# Side-chain replacements in a minibinder for a fungal 3-oxoacyl-ACP reductase

The target is a 3-oxoacyl-[acyl-carrier-protein] reductase from Sordariomycetes, possibly a single domain of it. Its site is an exposed strand edge flanked by helices. The 66-residue binder pairs its first strand with that edge and lays its helix alongside.

Target sequence: MQTVPENFTKIEQDLAGKLAIVTGSSRGIGREIAIHLASRGANIIGTCATPSSLSKFESLKAEVEALYAKAGQAHSPSIIGIVAPLTQPQEYTANIVAAVKKAGGTVNILVQNAAIVELSPIGMIEEQDVERMLTANIAASVLLVQCLLSYFSPDSRIINISSEGARDPSPLTCAYLRLLYAHSLDNTLD

Starting binder: MKPKRRILIVNIVIDEVDDDDGDRRLRVSVEVVTDDGVFSATVDVENLDAALRVIIEFLQDALKKN

Here is the predicted structure of the unmutated complex.
């Protein structure tokens, strides 16, 4: 009487062996997406902006482990949190690429959820605040996709999430991602 | 001849909107960008928890193996 009933294995594992990057995933929408992808077998690299948020990934890991234990499965996917500050595009991209290399060098899913919103009263908006928001919300996401081009696999998915007040995070981001997509097709012939 | 590296790009936008009664709601807009065109859908939901459920349901379908 030691066979595990089929019902105990009902977590669909269609993402087993895949790697997902979820930026801004220590809380909110990004966290819930990370848990969802992990529940389907994906290994997760999650990012947060500051070291003080790293502990939230331990609770995320524990939540995923609990889901797998409840389903009678001994192995759960890897959950790794890193600090990647969106306002520093070189550090942001370098830290994510380093984590990808440690995880085996292939990215199947990229969820770009990290963003900043800086609110100044009318009449007190400073140019540097605008530049920081554009750098974080537009430039860093475009540069990350570029830095990850050689790590994508066939049929990788890029999922961009934006919210309130930012009308479409950037027509430029969408246009540039379409150019990177065309470039990815060309590199397939190498 | 095979065109073969098809990275799927998905854009998800969450906006605040007012309904006919003036209550604040969220609009979840999904756009899928492919070589064959752009496909889109929208849905209005009550709050962020409901928006998350819509996003999660979309990802269940969009990321399935064939």

All structures and outcomes here come from prediction, so real binding may differ. Each variant is made from, and compared with, the best design so far.

## I14Y + I55L

This pair is predicted to weaken binding. Binder I14 makes backbone hydrogen bonds to target S162 and E164, while binder I55 rests against target I33. The variant cannot be placed reliably, so whether the bulky ring or the reshaped helix side chain is responsible stays open.

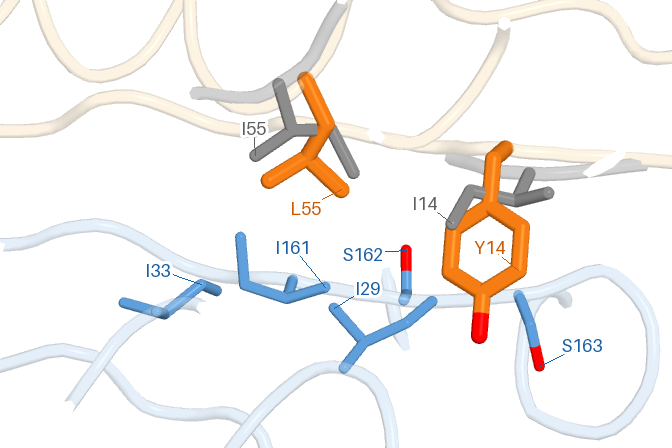
I14Y + I55L near target I29, I33 and S162, with old side chains gray, new ones orange and target residues blue. The close-ups each come from a single predicted structure, whose polar contacts are dashed; the text follows the consensus of the predictions, so the two can differ.

## L59P + Q60N

The variant is expected to be a weaker binder. Binder L59 lies against target I33 and I159, contacts that proline loses, and proline also tends to disrupt helices. The binder repositions, with N60 hydrogen-bonding to target R157 where Q60 touched target H36.

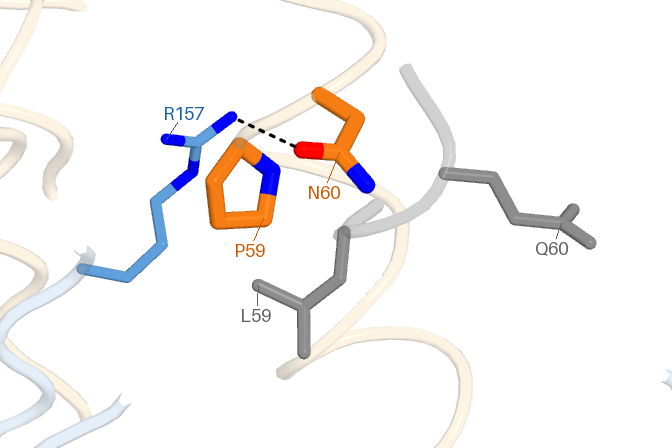
L59P + Q60N with target R157, the old binder overlaid on the new pose.

## R5V + N11D

Together, these are predicted to weaken binding. Binder position 5 moves from target P154 to L185. Binder D11 touches target S170 and C174 but lacks N11's hydrogen bond to target N160, a plausible cost of exchanging an amide for a charge.

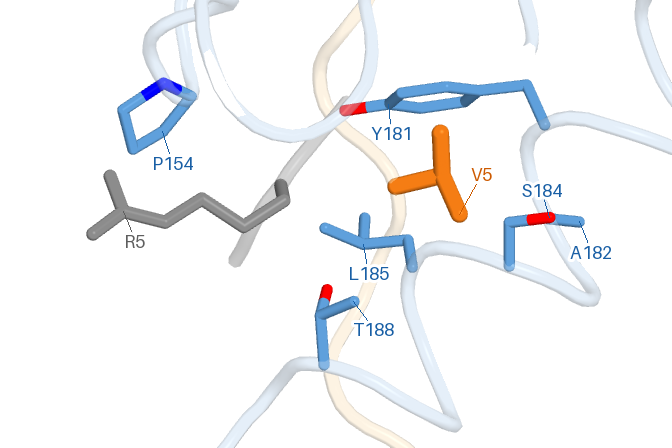
R5V near target P154, S184 and L185.

## R5M + I7Y

Predicted binding stays about the same. M5 gives up the contact with target P154. Binder I7 nestles among target F152, S156, I158, Y181 and S184, whereas tyrosine meets L149 and F152, perhaps trading one hydrophobic fit for another.

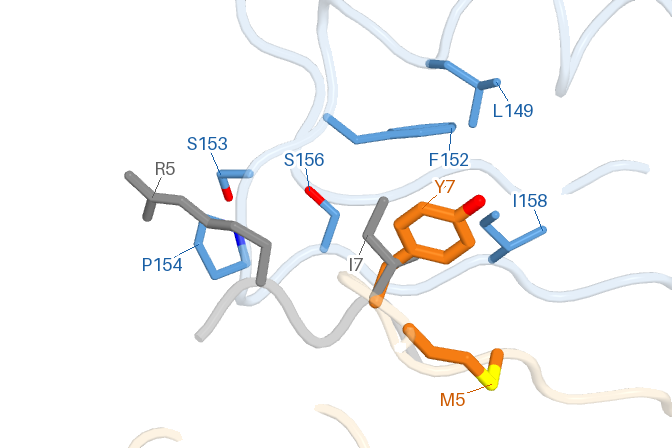
R5M + I7Y near target L149, F152 and I158, the old binder overlaid on the new pose.

## L8R + L59S

This variant is expected to be a much weaker binder. Binder L8 pairs with the target strand and leans on target R157, so arginine could bring charge repulsion. Serine meanwhile removes L59's hydrophobic bulk. With no dependable placement, these remain inferences.

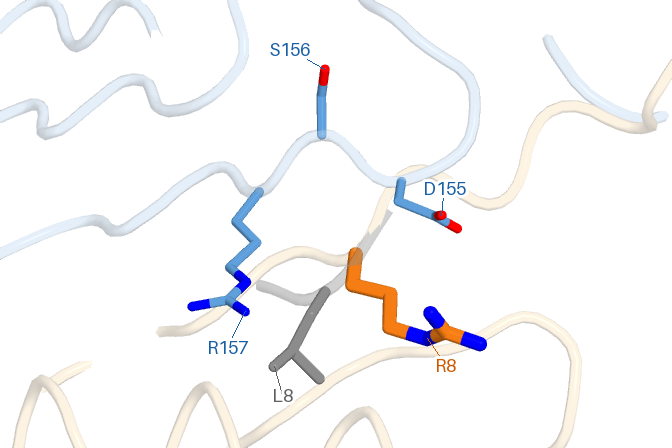
L8R beside target D155, S156 and R157.

## L63K + K65I

A weaker binder is expected here. Binder L63 touches target I109 and R157, while K65 only grazes target D14. The new arrangement is uncertain, but lysine at 63 may be unwelcome near the target's arginines.

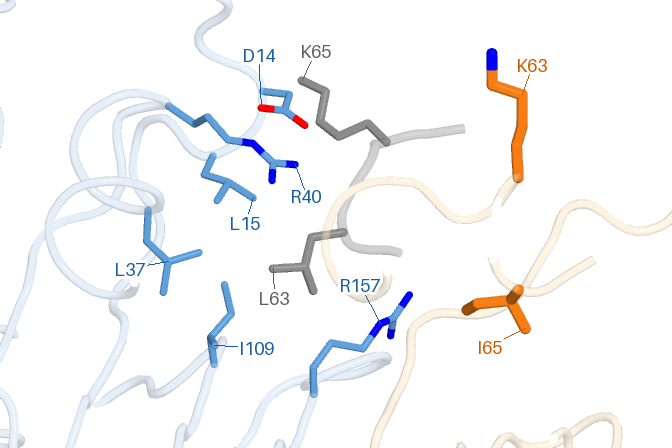
L63K + K65I near target D14, R40, I109 and R157, overlaid on the earlier pose.

## I12K

On its own, I12K is predicted to weaken binding sharply. Binder I12 sits within the paired strand, its backbone bonded to target N160 and S162. No reliable complex emerges, possibly because lysine would bury a charge near target I159 and I161.

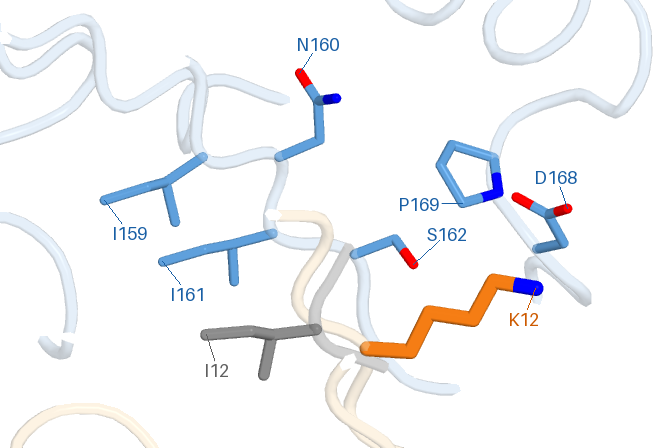
I12K near target I159, N160, I161 and S162, overlaid on the earlier pose.

## R5M + L63T

These replacements are predicted to strengthen binding. Binder T63 keeps the contact with target I109, and this small polar residue hydrogen-bonds to target R40, while binder L59's backbone bond to R40 disappears. M5 only brushes target T188, and binder I12 gains contact with target I161.

The threonine is the more plausible contributor, although neither replacement is tested alone. Both carry forward in the new best design so far.

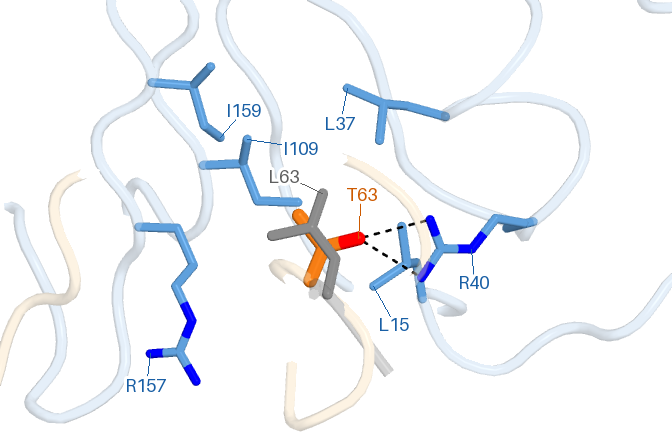
L63T near target L37, R40, I109 and R157, the old binder overlaid on the new pose.

## I9L

I9L leaves predicted binding essentially unchanged. Binder I9 now only skims target I158 and N160, and leucine settles against I158 and L177. The closer contact brings no evident gain, so isoleucine stays.

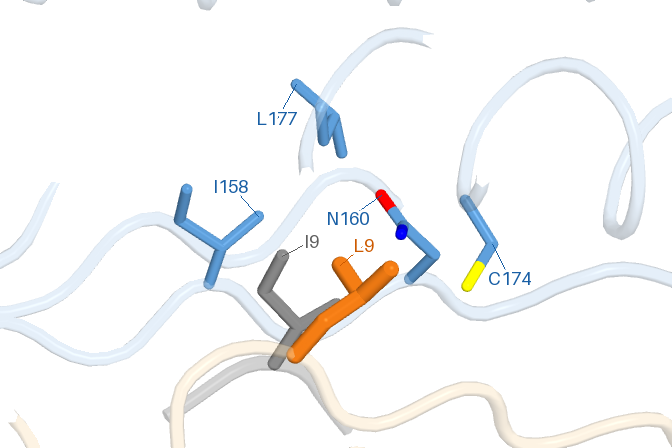
I9L near target I158, N160 and L177, the old binder overlaid on the new pose.

## I12W

Tryptophan here is expected to make a far weaker binder. Binder I12 fits against target I161, and the variant has no trustworthy placement. Taken with I12K, this suggests a snug hydrophobic space that accepts neither charge nor a large ring.

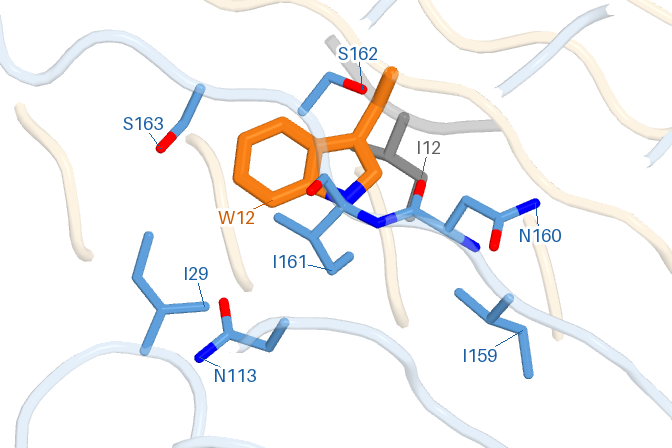
I12W near target I29, I159 and I161, overlaid on the earlier pose.

## N11Q + L59Q

The pair is predicted to weaken binding greatly. Lengthening binder N11 may spoil its hydrogen bond to target N160, while Q59 puts a polar group where leucine meets target I33 and I159. The complex is too uncertain to separate these effects.

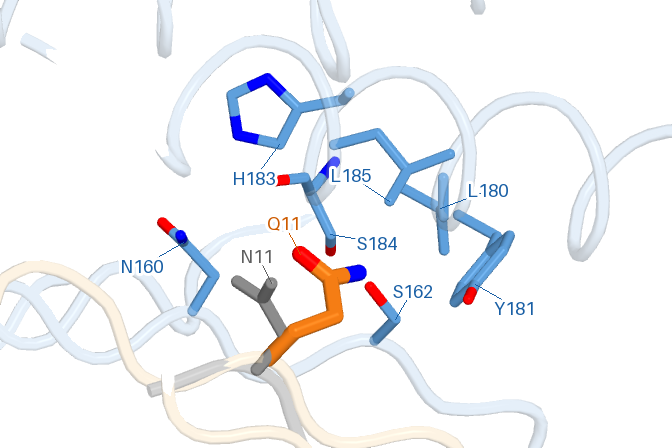
N11Q near target N160, S162 and L180, overlaid on the earlier pose.

## M5F + I7V

This combination is expected to be a weaker binder. Binder F5 reaches target L149 and S184. The shorter V7 keeps target S156 and I158 and adds R157 and Y181, but loses F152. That lost contact may matter, since isoleucine and tyrosine both make it.

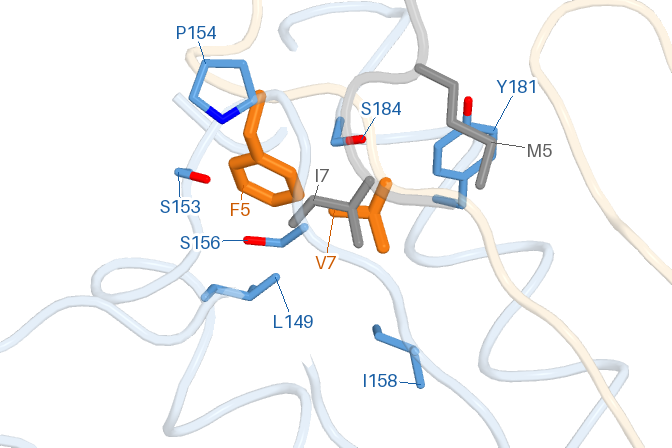
M5F + I7V near target L149, I158 and S184, the old binder overlaid on the new pose.

## I9M + R24Q

Little change in binding is predicted. The binder moves somewhat, and M9 reaches target I158, L177 and R178, while binder position 24 has no consistent partner before or after. As with leucine, another non-aromatic hydrophobic residue seems tolerated at 9.

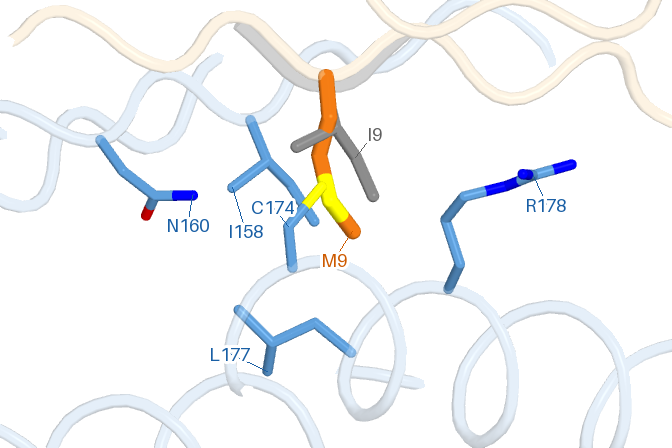
I9M near target I158, L177 and R178, the old binder overlaid on the new pose.

## K65P

K65P is predicted to strengthen binding substantially. Binder K65 sits close to target R157, positive against positive. Proline removes that charge, rests against target D14 and L15, and may stiffen the tail.

The binder also resettles: its I7 gains target L180, and its I9 gains target T173 and Y176. The benefit may therefore extend well beyond the tail. This becomes the best design so far.

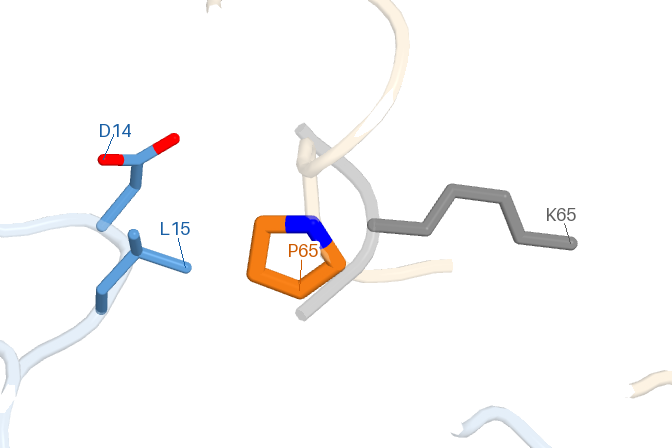
K65P beside target D14 and L15, the old binder overlaid on the new pose.

## N11H + L59Q

A much weaker binder is expected from this pair. Binder N11 now hydrogen-bonds to target N160 and T173 and touches P169, an arrangement histidine may not reproduce. Q59 again makes a hydrophobic contact polar. The variant's placement is unresolved, and either replacement could be responsible.

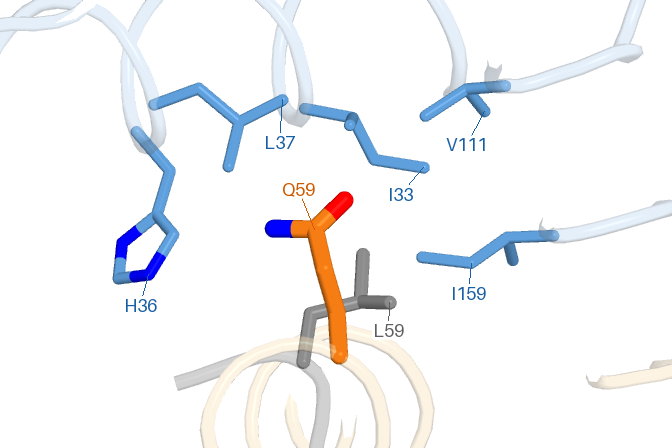
L59Q near target I33, L37 and I159.

## L8Q

This single replacement is predicted to weaken binding. Binder Q8 preserves the strand pairing and even adds a hydrogen bond to target R157. However, binder R6 loses its salt bridge to target D155, and binder I7 loses its backbone bond to target P154 and its contact with L180. Leucine may help hold this neighboring loop in place.

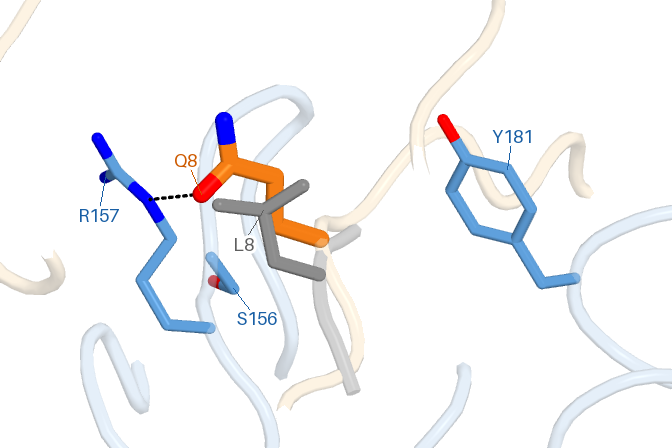
L8Q near target S156, R157 and Y181.

## I9F + N11M

The variant is expected to be a weaker binder. Binder F9 lies against target I158 and N160, leaving I9's partners T173, Y176 and L177. Methionine cannot reproduce N11's side-chain hydrogen bonds, and binder R6 again loses its salt bridge to target D155. Any of these losses could contribute.

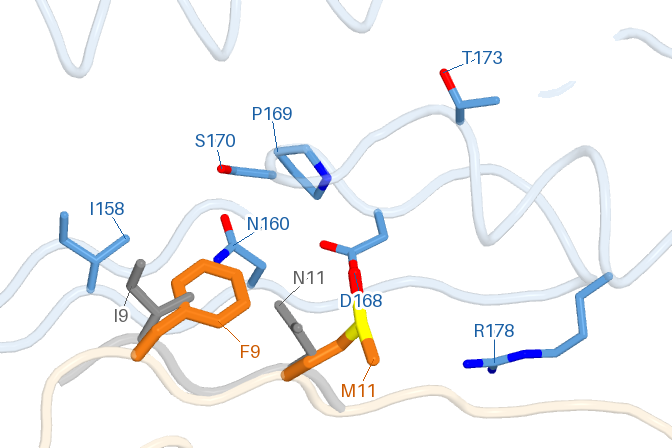
I9F + N11M near target I158, N160, P169 and T173.

## The resulting design

The best design overall carries R5M + L63T + K65P. It is expected to be a much stronger binder than the start, and its interface is confidently modelled.

Final binder: MKPKMRILIVNIVIDEVDDDDGDRRLRVSVEVVTDDGVFSATVDVENLDAALRVIIEFLQDATKPN

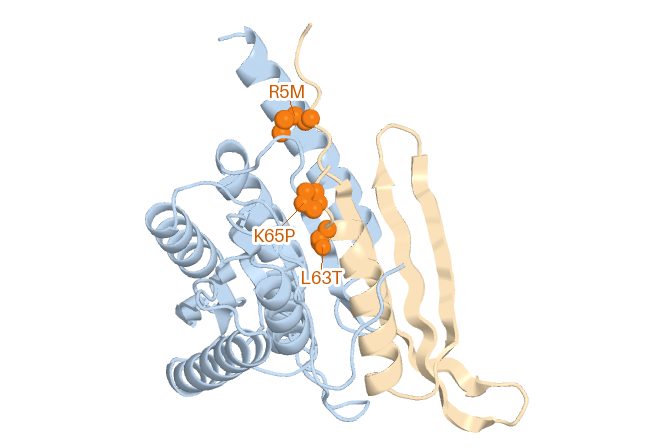
The final complex, with the target pale blue, the binder pale orange and the changed side chains as orange spheres.

## What this target wants

The predictions favor continuous backbone pairing between binder positions 8, 10, 12 and 14 and target S156 through E164. Along that strand, they favor leucine over polar residues at 8 and isoleucine over lysine or tryptophan at 12. Binder position 7 appears to want a hydrophobic side chain that reaches target F152, and 9 accepted isoleucine, leucine or methionine before K65P. Asparagine at 11 suits target N160 and T173, though every alternative was paired with another replacement.

On the binder helix, hydrophobic L48, L52, I56 and L59 cover target I29, I33 and I159. Proline or polar residues at 59 always accompany weaker predicted binding, again only in pairs.

At the binder's tail, the predictions favor threonine at 63 to bond with target R40 and, most clearly, proline at 65 against target D14 and L15. They argue against positive charge close to target R157, and against gaining one hydrogen bond at the expense of neighboring contacts.